# Substitutions in a minibinder against a WYL domain-containing protein

The target was a WYL domain-containing protein from Actinomycetes.

Target sequence: MARQRTQRTGAVFLDPRGEDRSLRVTWHQESLLVVLSLWRDNVCAGTFRLAADEVPDLIEMLRKGLDESYDAARERVARADEAG

Starting binder sequence: SELEELVAHLKRLLKITEKDIKATKALVKGLKEDIAEAKEEYAEEPSEEIKAEIENNKAAVKANKKYIAKLKPAAKDFENMIKLLERKIAKMRS

All structures and binding effects described here were computed, not measured.

## 1. A74→F and K88→E

With A74→F and K88→E, the variant ranked far lower than the starting design, the initial baseline. No reliable complex was predicted. On the binder's second helix, K88 had formed a salt bridge and a backbone hydrogen bond with target D81, so glutamate probably introduced repulsion. Added bulk at binder position 74 may also have contributed.

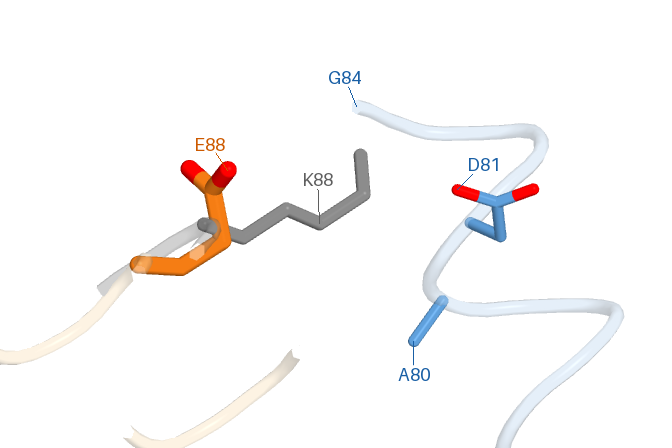
K88→E near target A80, D81 and G84, with the old side chain gray, the new one orange and target residues blue. Only one of the repeated predictions is pictured each time, with dashes for its possible hydrogen bonds; only those that persist from model to model count as bonds in the text.

## 2. I16→Y, F78→Q and L85→F

Predicted affinity fell sharply with I16→Y, F78→Q and L85→F, and the binding mode became uncertain. Binder F78 had rested against target Y70, a nonpolar contact that glutamine may reproduce poorly. The other substitutions enlarged residues that had only grazed the target.

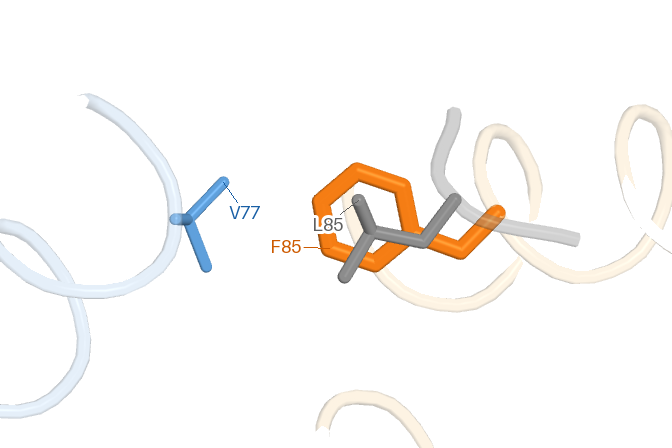
L85→F beside target V77, overlaid on the baseline pose.

## 3. T24→D and E53→R

T24→D and E53→R left the ranking essentially unchanged, and the baseline stood. The binder gained a salt bridge from D24 to target R63 but lost one from position 53 to target R5, along with K88's backbone hydrogen bond. These changes may have offset one another.

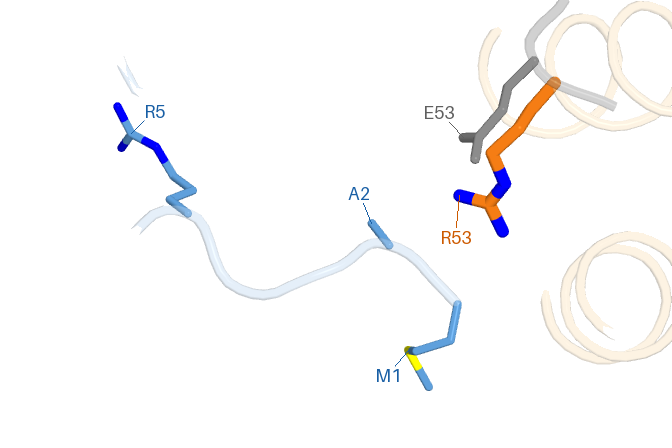
E53→R with target M1, A2 and R5.

## 4. L71→T and D77→F

The variant carrying L71→T and D77→F came out behind in the prediction. It had no dependable pose. Phenylalanine could not replace binder D77's salt bridge to target R74, a plausible cause, although binder L71 had also lain lightly against target Y70.

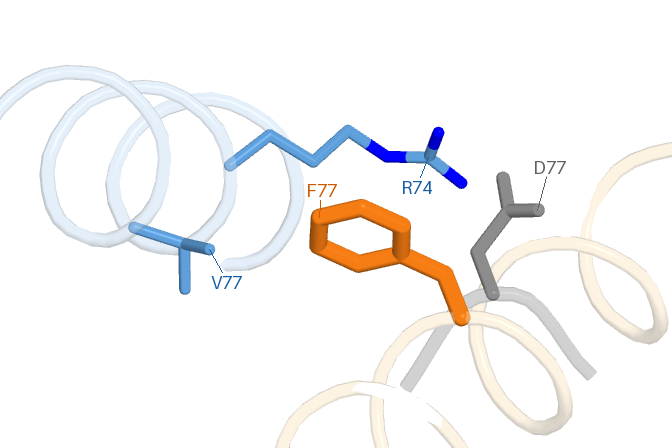
D77→F near target R74 and V77.

## 5. L6→M, L10→M and K88→F

Combining L6→M, L10→M and K88→F lowered predicted affinity greatly. The binder could no longer be placed with confidence. Both first-helix leucines had contacted target V77, and flexible methionines may have fitted less well, while phenylalanine removed the charge facing target D81.

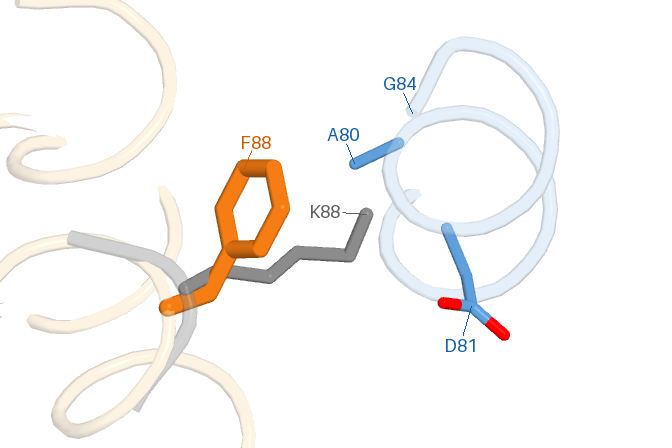
K88→F superimposed on the baseline pose, with target A80, D81 and G84.

## 6. D34→E and E37→Y

D34→E with E37→Y ranked lower. Both binder positions had lain by target R5, D34 the more closely. Tyrosine removed a negative charge near that arginine, but without a trustworthy pose the cause remained unclear.

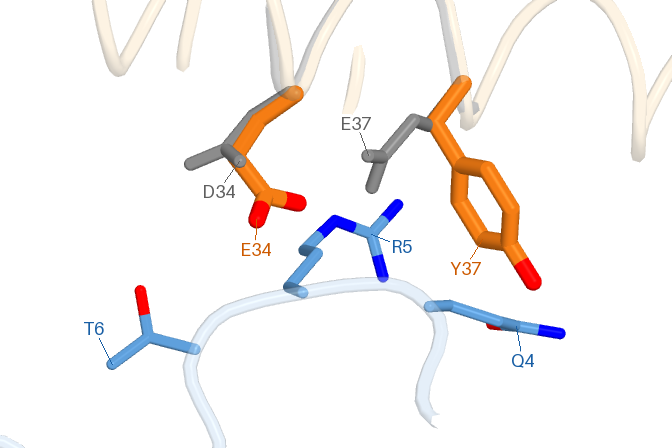
E37→Y and D34→E overlaid on the baseline pose, near target Q4, R5 and T6.

## 7. E37→I and K88→R

Predicted affinity fell after E37→I and K88→R. Binder R88 kept the salt bridge to target D81, but its backbone hydrogen bond moved to target A80 and the packing against target G84 disappeared. Binder I37 still only brushed target R5. Either the altered geometry or the lost negative charge could have been responsible.

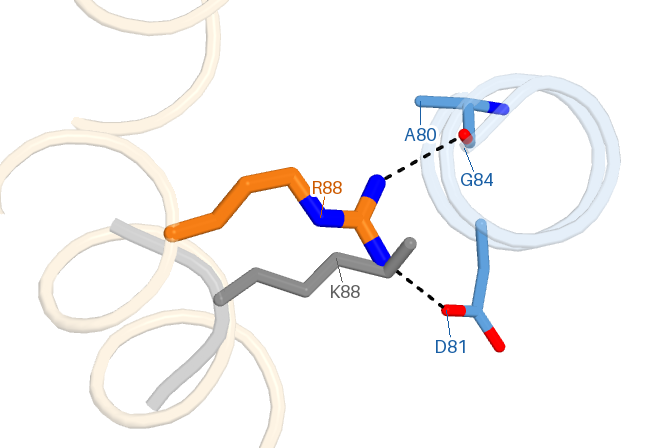
K88→R among target A80, D81 and G84.

## 8. H9→Y and D77→N

H9→Y and D77→N put the variant far behind in the prediction. No convincing complex emerged. Asparagine resembles aspartate in size but lacks its charge, suggesting again that the salt bridge to target R74 mattered. Tyrosine might also have crowded target A73 and R76, which binder H9 had skimmed.

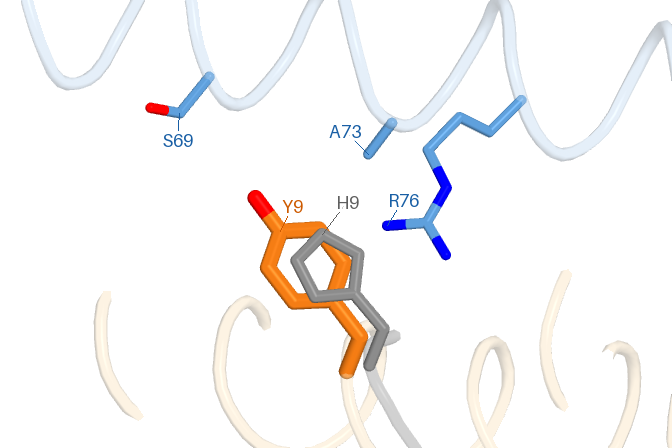
H9→Y beside target S69, A73 and R76.

## 9. A38→L and F78→M

The variant with A38→L and F78→M ranked far higher and became the baseline. Binder M78 packed against target Y70 as phenylalanine had, and L38 remained marginal to target R5.

Elsewhere, binder L13 shifted from target Y70 to S69, while binder I16 and E41 gained contacts with target L66 and R3, respectively. Binder T17 lost its hydrogen bond to Y70, and L10 its packing on target V77. Methionine may have let the helices settle differently, or leucine may have stabilized them, but the contacts did not clearly explain the gain.

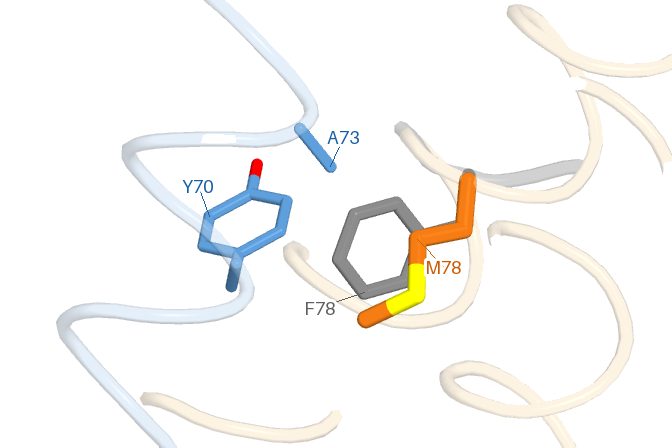
F78→M with target Y70 and A73.

## 10. L3→Q and L85→F

L3→Q and L85→F caused a steep fall in predicted affinity. Binder F85 packed more closely on target V77 and A80, yet Q3 lost leucine's slight contact with A80, and binder K88 no longer packed against target D81. Phenylalanine had now featured in two large declines, hinting at crowding, though it was never tested alone.

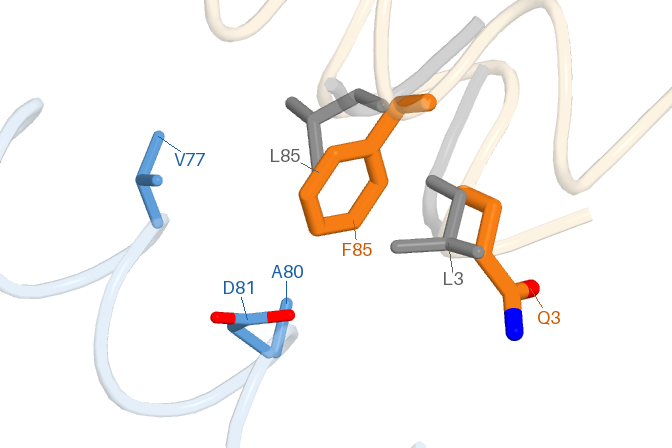
L85→F and L3→Q around target V77, A80 and D81.

## 11. E45→G, A74→R and M78→Y

Predicted affinity rose with E45→G, A74→R and M78→Y, and all three joined L38 in a new baseline. Binder R74 added a salt bridge to target D67 while still packing on target Y70, a likely benefit of combining a long hydrocarbon stem with a charged tip. Binder Y78 also lay against Y70, whereas G45, in a loop, made no lasting target contact. Binder L10 regained target V77, and the contacts that L13, I16 and E41 had acquired in variant 9 disappeared.

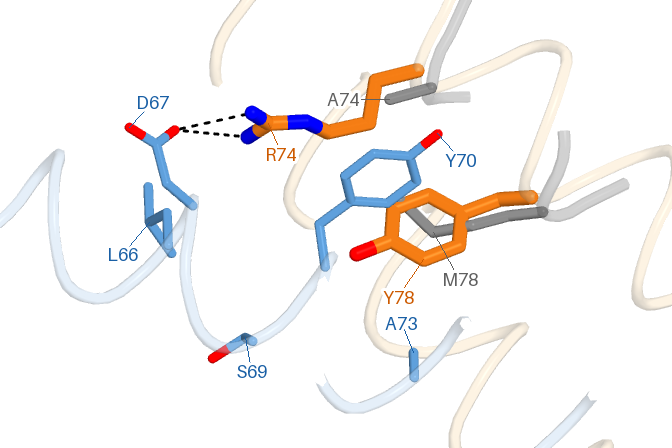
A74→R and M78→Y with target L66, D67, S69, Y70 and A73.

## 12. Y67→Q and R74→N

Y67→Q and R74→N came out behind the new baseline in the prediction. Binder Q67 and N74 retained packing on target R63 and Y70, respectively, but the salt bridge from position 74 to target D67 was gone. A new bridge from binder D20 to target R63 apparently did not compensate.

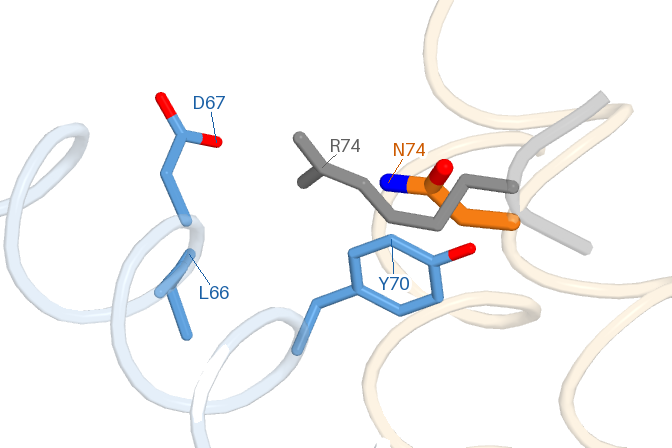
R74→N near target L66, D67 and Y70.

## 13. H9→F, D20→E and R74→I

Together, H9→F, D20→E and R74→I ranked lower. Binder F9 and E20 remained peripheral, and I74 contacted target Y70 without any salt bridge to target D67. With variant 12, this suggested that arginine's charge contributed beyond its packing.

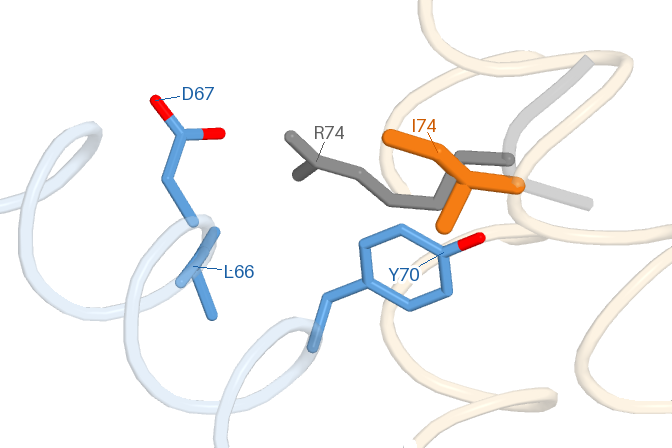
R74→I beside target L66, D67 and Y70.

## 14. A36→E and A52→E

Predicted affinity held steady with A36→E and A52→E, which were not retained. Neither binder position engaged the target consistently before or after, which probably explains the tolerance for added charge.

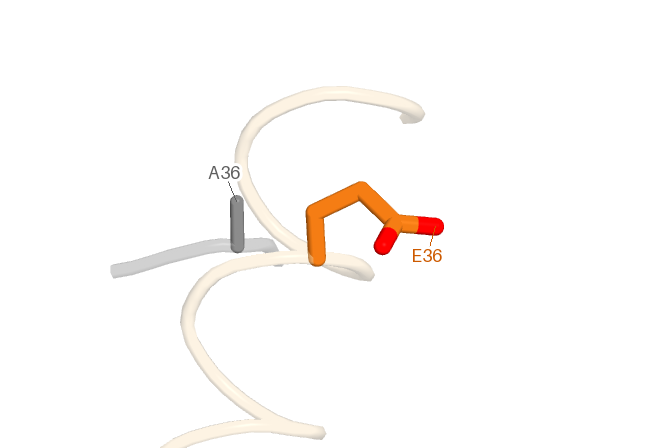
A36→E, with no target residue close enough to draw.

## 15. Y67→R and M92→A

The variant with Y67→R and M92→A finished level in the prediction, leaving the baseline in place. Binder R67 packed on target R63 despite their like charges, suggesting that this contact did not require a ring. Binder position 92 stayed outside the interface.

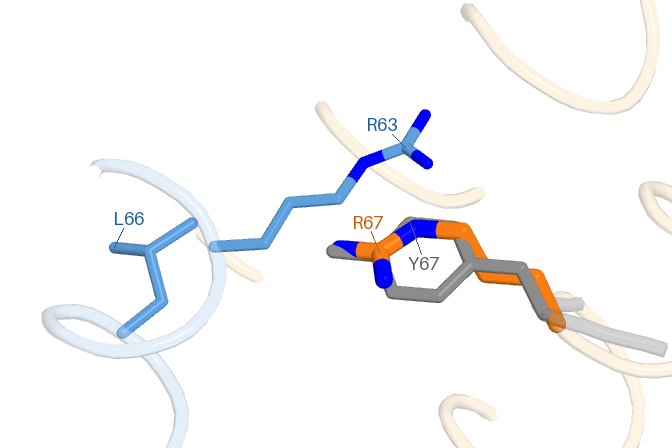
Y67→R next to target R63 and L66.

## 16. K70→Q, R74→T and D77→K

Predicted affinity plunged with K70→Q, R74→T and D77→K, and no credible pose remained. Binder K70 and R74 had both paired with target D67. Binder D77 had bridged to target R74 and hydrogen-bonded to target Y70. Neutralizing two charges and reversing the third probably dismantled this network.

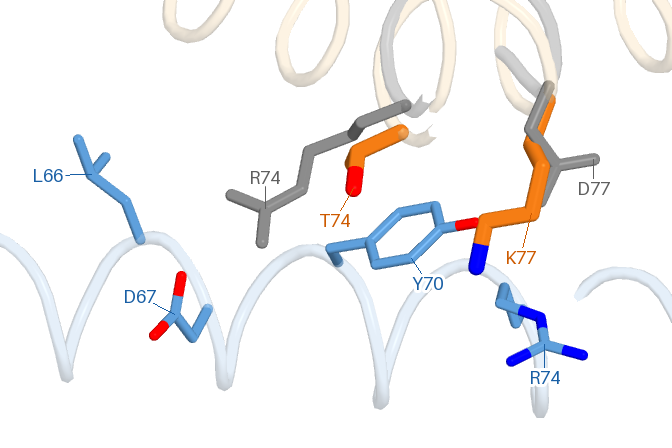
R74→T and D77→K laid over the baseline pose, with target L66, D67, Y70 and R74.

## 17. L6→Y and K88→T

L6→Y and K88→T ranked about the same as the baseline and were not adopted. Binder Y6 kept contact with target R76, but both it and L10 lost target V77, and T88 gave up the interactions with target D81 and G84. Possibly in compensation, binder Y78 hydrogen-bonded to the backbone of target Y70, and binder M81 gained packing on target Y70 and A73. The salt bridge at position 88 therefore seemed dispensable in this setting.

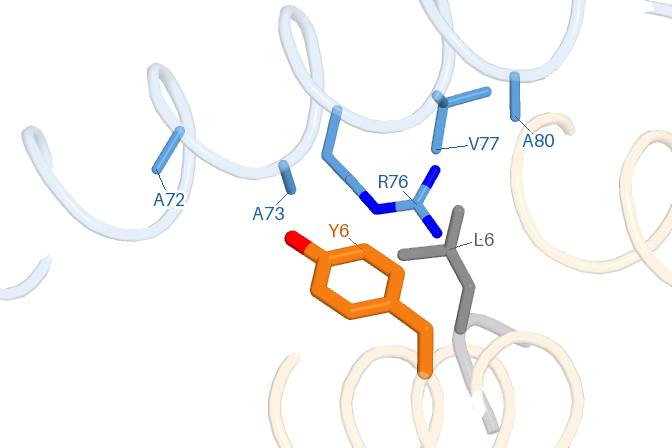
L6→Y with target A72, A73, R76, V77 and A80.

## The resulting design and the target's preferences

Variant 11 was the best overall, ranking far higher than the start, with a confidently predicted interface. It carried A38→L, E45→G, A74→R and F78→Y.

Final binder sequence: SELEELVAHLKRLLKITEKDIKATKALVKGLKEDIAELKEEYAEGPSEEIKAEIENNKAAVKANKKYIAKLKPRAKDYENMIKLLERKIAKMRS

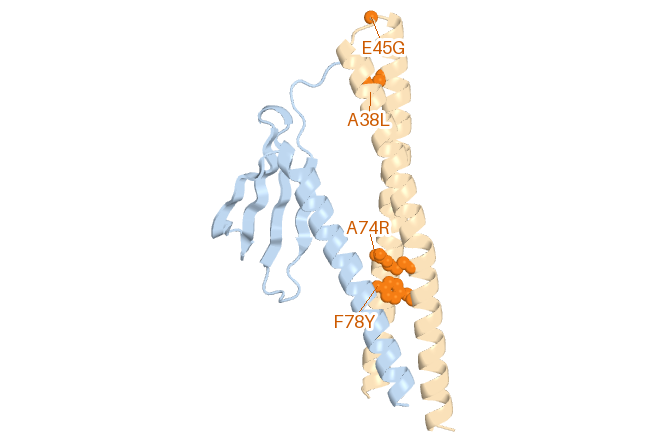
The final complex, with the target pale blue, the binder pale orange and side chains differing from the start as orange spheres.

The predictions favored a binder whose second helix matched the charges along the target helix running from R63 to D81. That meant positive side chains at binder 70 and 74 facing target D67, and aspartate at binder 77 facing target R74. Target Y70 was covered by binder R74, D77 and residue 78, where methionine and tyrosine both appeared in improved variants. Nonpolar binder L6, L10, M81 and L85 surrounded target V77, while binder L84 and K88 met target D81. Position 67, against target R63, and the noncontacting positions 36, 52 and 92 appeared more permissive.

The predictions argued against losing the negative charge at binder 77 or giving up arginine at 74. They also discouraged phenylalanine at 85 and glutamate, phenylalanine or arginine at 88, although threonine there was tolerated alongside Y6. Because every variant combined substitutions, each of these preferences remained an inference.